# Nanobody variants against a polymerase beta nucleotidyltransferase domain-containing protein

Target, a bacterial protein or one domain of it: MDKILEEDLKNLKELLEKYKKEKKVLLAYLFGSCAERKTHKRSDIDIAIYLTGSEKEKLQILENLLMCSKKKLDILRLDDEDESPFIIQKALKGIPLIEPDEEILYKLWDRVLHETEHIRLKRNIYLDLNE

Starting nanobody (VHH): EVQLVESGGGLVKPGGSLRLSCAASGFTISSHAMAWFRQAPGKEREFVSAINRDGYIRYADSVKGRFTISRDNAKNSLYLQMNSLRAEDTAVYYCAAFVYRRGRFRLQYWGQGTLVTVSS

Co-folded model of the target and the binder:
Amino acid sequence: MDKILEEDLKNLKELLEKYKKEKKVLLAYLFGSCAERKTHKRSDIDIAIYLTGSEKEKLQILENLLMCSKKKLDILRLDDEDESPFIIQKALKGIPLIEPDEEILYKLWDRVLHETEHIRLKRNIYLDLNE
Amino acid sequence: EVQLVESGGGLVKPGGSLRLSCAASGFTISSHAMAWFRQAPGKEREFVSAINRDGYIRYADSVKGRFTISRDNAKNSLYLQMNSLRAEDTAVYYCAAFVYRRGRFRLQYWGQGTLVTVSS
């Protein structure tokens, strides 16, 4: 992990801890290539964040986080009801940047597992038929 | 169609100044956070400066005190005033816009870049 990336992650964690204390950010995960240690020189930082409050407040938090990082930062909103459950699942398997709110984490995992259930069932039936 | 077009790059001697412009079309820059990035040959693209919708400004440590970001909402344009230029400032400079779409907040739109060369 390079020095700039380490510095960016430290700064992001500090700002995210502030928002956690204010109860405005309930989950924050590092995911993607940085979390999988498959980084290359052009790797973005991918973080996933569960936000609370008005949309205006959420946008201000997102902008402040983007301004915190020297590397390119891509932020996935975990509070987005329309986001793909497979992408949310990938993010939740990442590295927590703050201590997660357990109630929200449970709710989000329950939603993810429910929304992927029919795809997993079809895949399992197909594999059983070919055995 | 969203476009960002950078201009104002060129050859300049160390200690000189340049002003980069980024003309935006297809969206209103005052509604978005905007940034400058640069990429030197053989190096990663790196952050230079950004300005958010509320007017808060950030600079990379390497350019603080020498570069000034600004925008002109009437001209729908972003600027980078670069003073006290050094050889290490040689790079292609890119204008970019932060966009929120489909649960993602990212630098979605990029210009083609303008070359700045600082050389004796």

The site comprised a target helix, with hydrophobic L59, L62, L66 and M67 around acidic E63, and a neighbouring strand running from L73 to R77. The binder's CDR2 faced the helix, while CDR3 touched the helix and paired backbone to backbone with the strand. All structures and binding outcomes here were predicted by computer, with rankings taken from a model's score for the interface, and none was measured.

Numbering is sequential along each chain and follows no antibody scheme. Residues below belong to the binder unless marked as the target's.

Variant 1. N52F/F98W enlarged two residues facing the helix: N52 in CDR2, which rested on target E63, and F98 in CDR3, which met target L66. The variant ranked far lower than the starting design. The model could not place it reliably, so crowding against the helix was only a possible explanation.

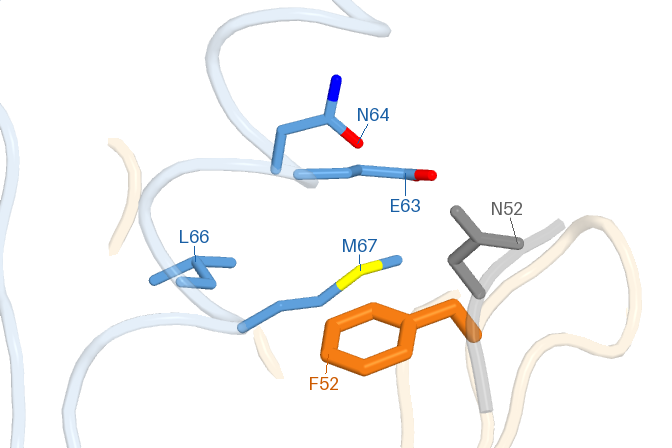
N52F beside target E63, N64, L66 and M67, with the old side chain gray, the new one orange and the target's residues blue. Throughout, dashed lines are the polar contacts of just the one model drawn; a bond that most other predictions lack is treated as absent in the text.

Variant 2. A50L/R106Y changed a small CDR2 residue lying against target M67 and a CDR3 arginine that formed a salt bridge with target D74. This was a much poorer predicted binder, with no dependable pose. Tyrosine cannot supply the charge pair, and leucine may have been too large for the alanine's space.

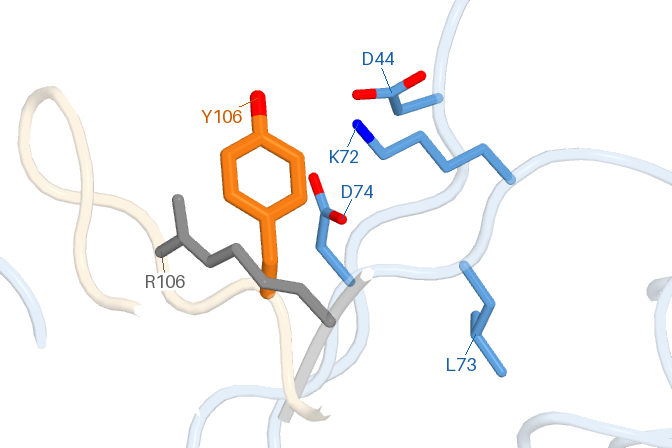
R106Y near target K72, L73 and D74.

Variant 3. R53V/R58L/Y100L put aliphatic side chains at three contacts. In CDR2, R53 had touched target L59 and R58 target M67; in CDR3, Y100 had leaned on target L59 and hydrogen-bonded to target R77. Predicted binding was far weaker. The new contacts were uncertain, and no single replacement could be blamed.

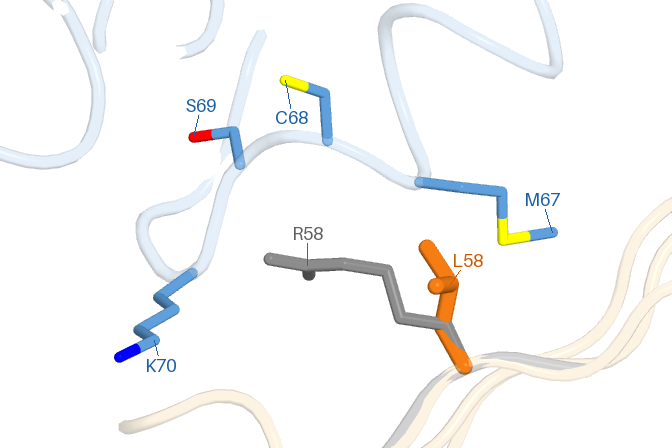
R58L in an overlay with target M67, C68, S69 and K70.

Variant 4. In I51A/R53W/F98L, the CDR2 isoleucine had no lasting target contact, while R53 and F98 touched target L59 and L66 respectively. The combination was inferior by the score, and its position on the target was unresolved. Trimming I51 might have loosened the support for CDR2, though either other replacement could have been responsible.

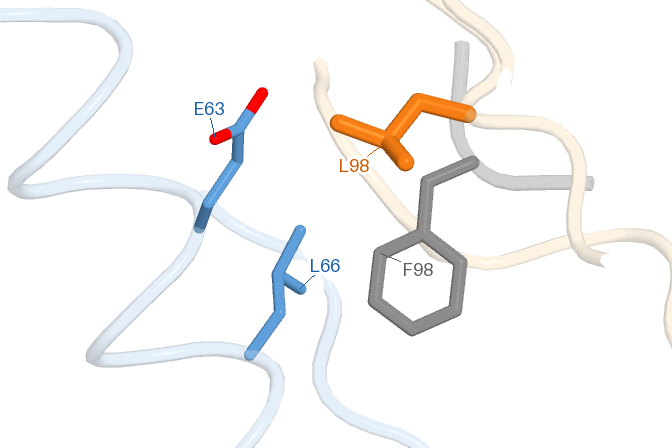
F98L beside target E63 and L66.

Variant 5. N52R/F105V offered a positive charge where N52 met target E63 and shortened a central CDR3 residue. F105 had covered target L62, E63 and L66, with its backbone bonded to that of target I75. The pair was expected to hurt binding. No reliable pose emerged to show whether the arginine reached the glutamate or the valine left a gap.

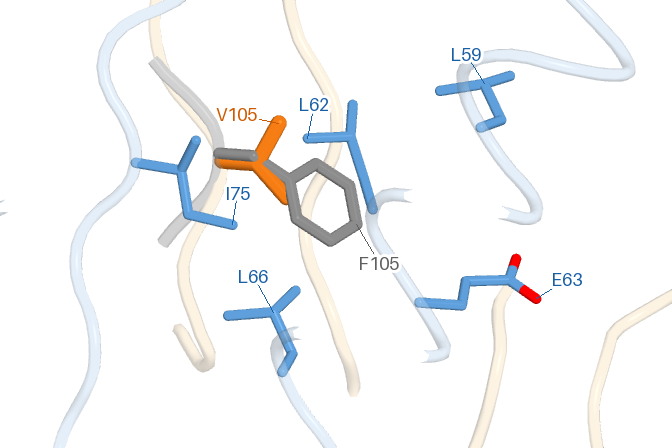
F105V among target L59, L62, E63, L66 and I75.

Variant 6. D54E/R106L lengthened a CDR2 aspartate that only grazed target Q60 and removed the arginine paired with target D74. It ranked much lower and could not be placed with confidence. As in variant 2, losing the salt bridge was a plausible cause.

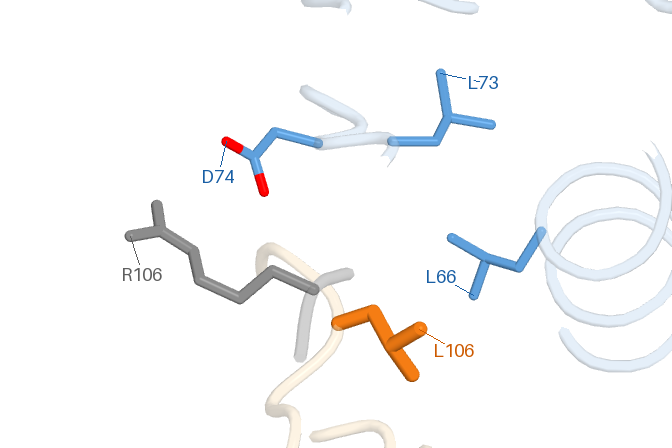
R106L near target L66, L73 and D74.

Variant 7. G103P replaced a CDR3 glycine whose backbone hydrogen-bonded to target D80 and to the backbone of target R77. The result was a poorer predicted binder. Its pose was uncertain, but proline lacks an amide hydrogen and restricts the backbone, either of which could have disturbed these bonds.

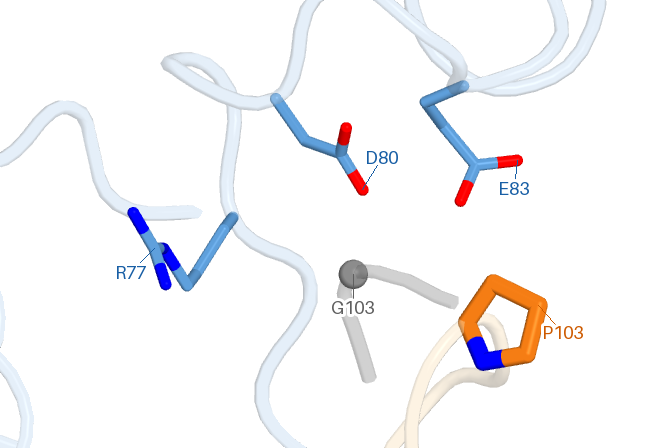
G103P in an overlay with target R77, D80 and E83.

Variant 8. A50S added a hydroxyl to the alanine against target M67. This variant was predicted to bind more weakly. The model settled on no clear arrangement, although a polar group probably suited the methionine's nonpolar surface less well than a methyl did.

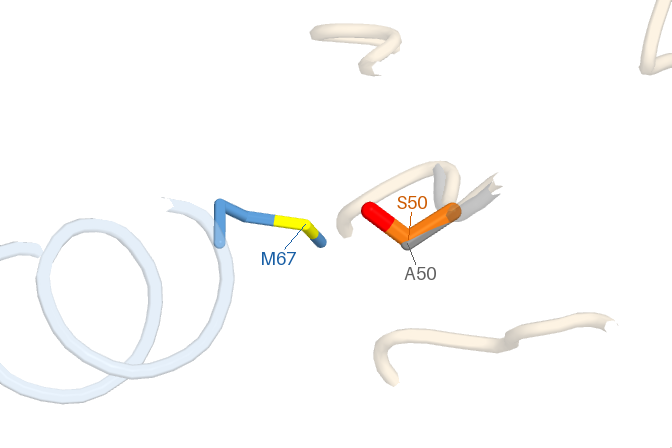
A50S in an overlay with target M67.

Variant 9. G103R/F105W enlarged both residues that paired with the target strand, at its R77 and I75. By the score it was far inferior. No trustworthy contacts were available, but a loop held so close to the strand may have lacked room for the added bulk.

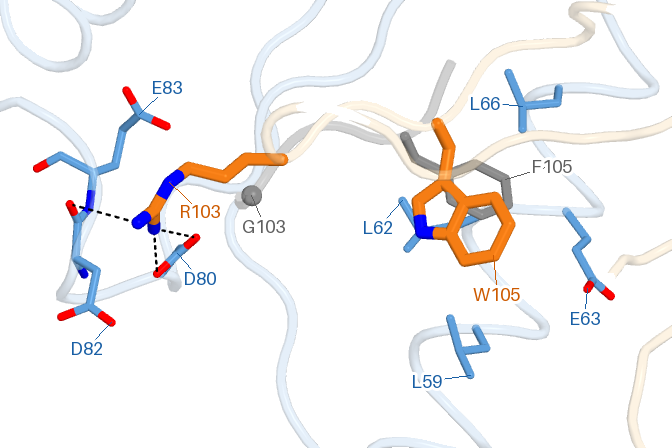
G103R/F105W with target L62, E63, L66, D80 and E83.

Variant 10. R53V, this time alone, shortened the CDR2 arginine lying on target L59. It ranked higher and became the best design so far. The valine made no consistent target contact, while R104 in CDR3 gained a salt bridge with target D46. The local contacts did not explain the gain, but it suggested that variant 3 had suffered from R58L, Y100L or the combination.

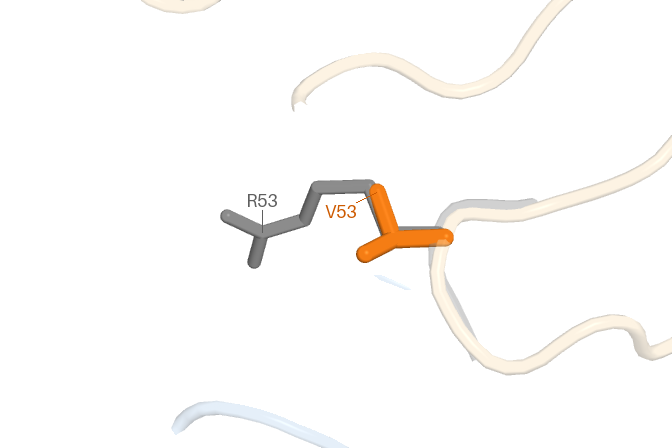
R53V in an overlay, with no target residue near enough to draw.

Variant 11. N52R/R58K altered two CDR2 residues: N52 now only brushed target E63, and R58 lay on target M67 while hydrogen-bonding to target N64. Predicted binding was weaker than for the best design so far. R52 formed a salt bridge with target E63 and a hydrogen bond to target N64, and K58 kept only the methionine contact. These reasonable-looking contacts left the decline unexplained.

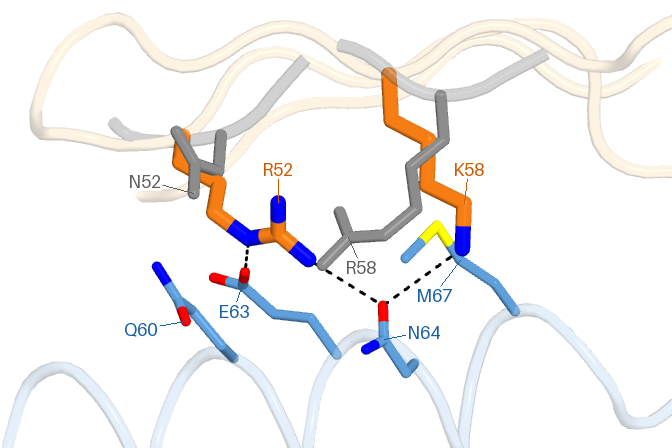
N52R/R58K beside target Q60, E63, N64 and M67.

Variant 12. R58K/F105V/L107W combined the same lysine with two CDR3 replacements, where F105 covered target L62 and L66 and L107 scarcely reached target L66. Superior by the score, this set was carried forward. The pose shifted: V105 kept its backbone bond and fitted against target L62, I75 and R77, W107 covered target L66 and M67, and K58 stayed on the methionine. The tryptophan may have made up for the smaller valine, though no variant tested it alone.

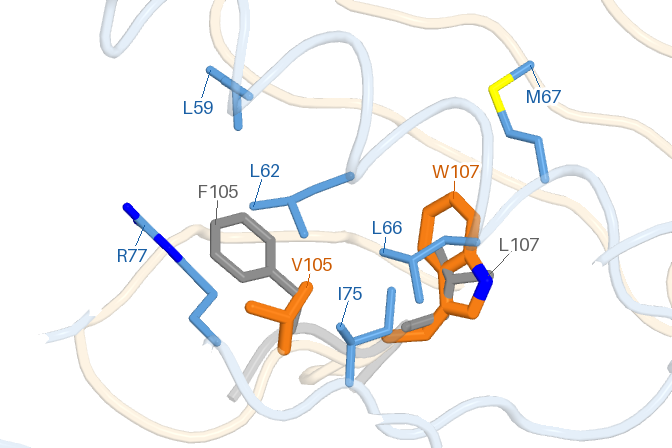
F105V/L107W with target L62, L66, M67, I75 and R77.

Variant 13. D54E/Y100R/R106Y changed the aspartate skimming target Q60, the tyrosine touching target L59, L62 and R77, and the arginine paired with target D74. The variant ranked far below the best design so far and had no well-defined pose. Likely costs were the missing salt bridge and repulsion between R100 and target R77.

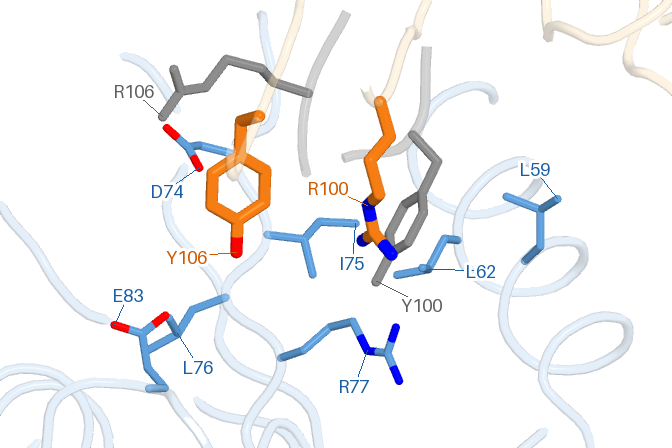
Y100R/R106Y in an overlay with target L59, L62, D74 and R77.

Variant 14. N52R/Y56L replaced the asparagine on target E63 and a CDR2 tyrosine in faint contact with target Q60 and M67. It was predicted to bind more tightly, and both replacements were kept. R52 stretched across target Q60, E63 and M67, forming a salt bridge with the glutamate and a hydrogen bond with target N64. The V53 backbone also bonded to target E63, while L56 had no steady partner. The arginine's contacts plausibly helped, but variants 5 and 11 implied that any benefit depended on the surrounding residues.

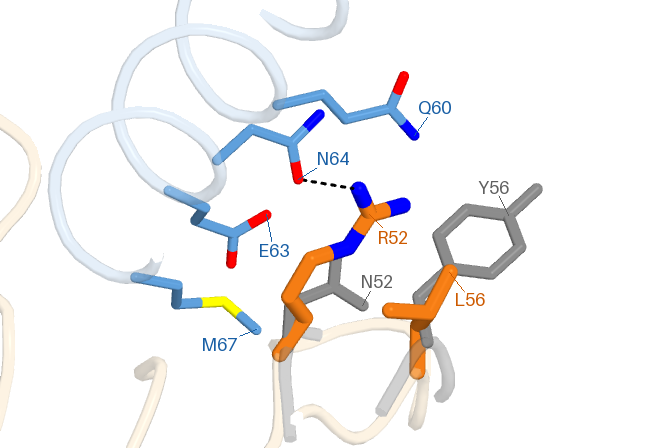
N52R/Y56L beside target Q60, E63, N64 and M67.

Variant 15. R101K/G103S/R106K made three conservative CDR3 replacements. R101 and G103 had backbone hydrogen bonds to target R77, and R106 held target D74. The outcome was a far poorer predicted binder. S103 kept its backbone bonds and added a hydrogen bond to target E83, but K101 hardly reached target R77, and K106 touched target D74 without a salt bridge. Those losses may have outweighed the new bond.

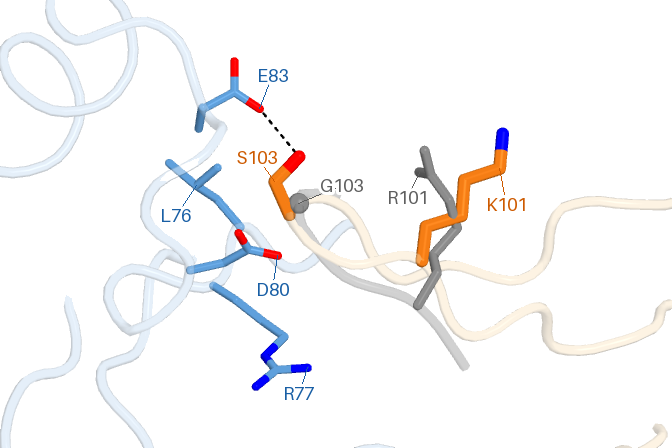
R101K/G103S with target L76, R77, D80 and E83.

Variant 16. R52L/K58L/G103Y replaced the arginine bonded to target E63 and N64, the lysine on target M67, and the glycine bonded to target R77 and D80. Together they were expected to hurt binding greatly. The complex was not confidently modelled, but leucine cannot make R52's polar bonds, and tyrosine may have strained the loop.

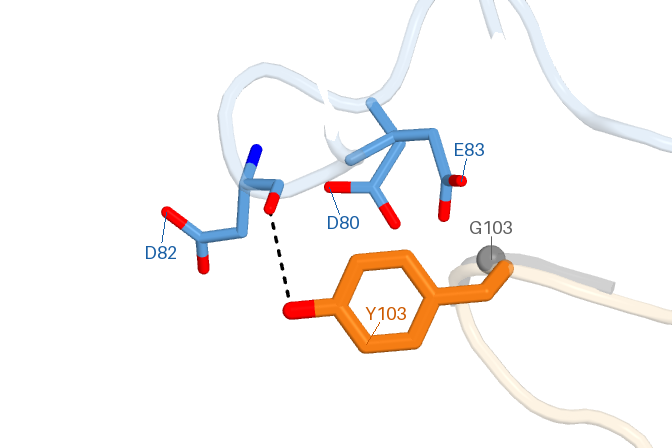
G103Y near target D80, D82 and E83.

Variant 17. F98M/Y100D removed two aromatic rings from CDR3. F98 had contacted target L59, L62, E63 and L66, while Y100 lay on the target's K58, L59 and L62 and hydrogen-bonded to its E55. The variant ranked higher and became the best design so far. M98 retained target L62, E63 and L66, and D100 formed a salt bridge with target R77. That charge pair may have offset the loss of R101's bond to target R77 and R102's salt bridge with target D80, although neither replacement was tested alone.

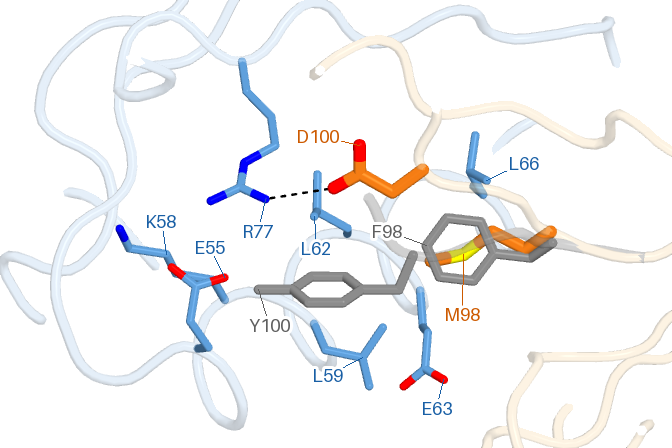
F98M/Y100D with target L59, L62, E63, L66 and R77.

Variant 18. V53H/D100Y/W107M changed the valine touching target L59 and E63, the aspartate paired with target R77, and the tryptophan on target L66. It was predicted to bind much more weakly. H53 and M107 still touched their respective leucines, but Y100 only grazed target R77. Also gone were the backbone bond from position 53 to target E63, R52's bond to target N64 and framework E44's salt bridge with target K71. The combined loss of polar contacts probably contributed.

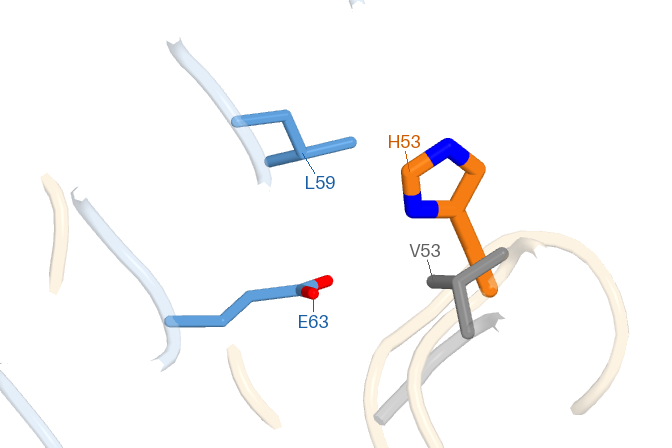
V53H beside target L59 and E63.

The best design overall was variant 17, carrying N52R/R53V/Y56L/R58K/F98M/Y100D/F105V/L107W. It ranked far higher than the start, and its interface was predicted with confidence.

Final sequence: EVQLVESGGGLVKPGGSLRLSCAASGFTISSHAMAWFRQAPGKEREFVSAIRVDGLIKYADSVKGRFTISRDNAKNSLYLQMNSLRAEDTAVYYCAAMVDRRGRVRWQYWGQGTLVTVSS

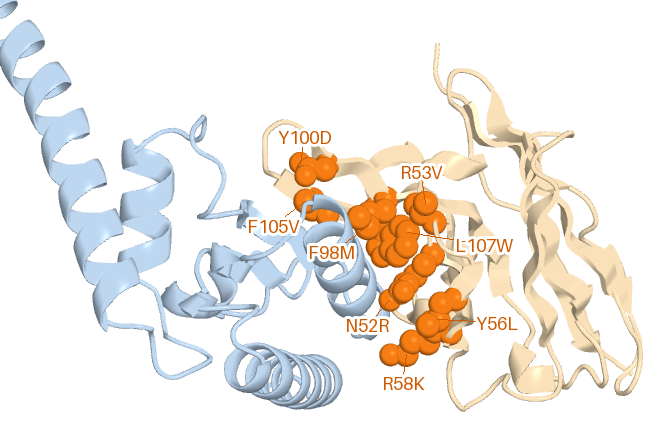
The final complex, with the target pale blue, the binder pale orange and side chains that differ from the start as orange spheres.

Along the target strand, the predictions favored backbone pairing through G103 and V105, flanked by complementary charges: aspartate at 100 for target R77 and arginine at 106 for target D74. On the helix, they favored nonpolar cover for target L62, L66 and M67, supplied by a small A50, a flexible M98, and a compact V105 together with a large W107. In CDR2 they preferred valine to arginine at 53 and, in the later background with L56 and K58, arginine at 52 for target E63 and N64.

The predictions argued most directly against serine at 50 and proline at 103. Every variant that replaced G103 ranked lower, and every one that replaced R106, even with lysine, ranked far lower, though always alongside other replacements. Because N52R, R58K and F105V each appeared in both higher- and lower-ranked variants, they were favored only in particular combinations.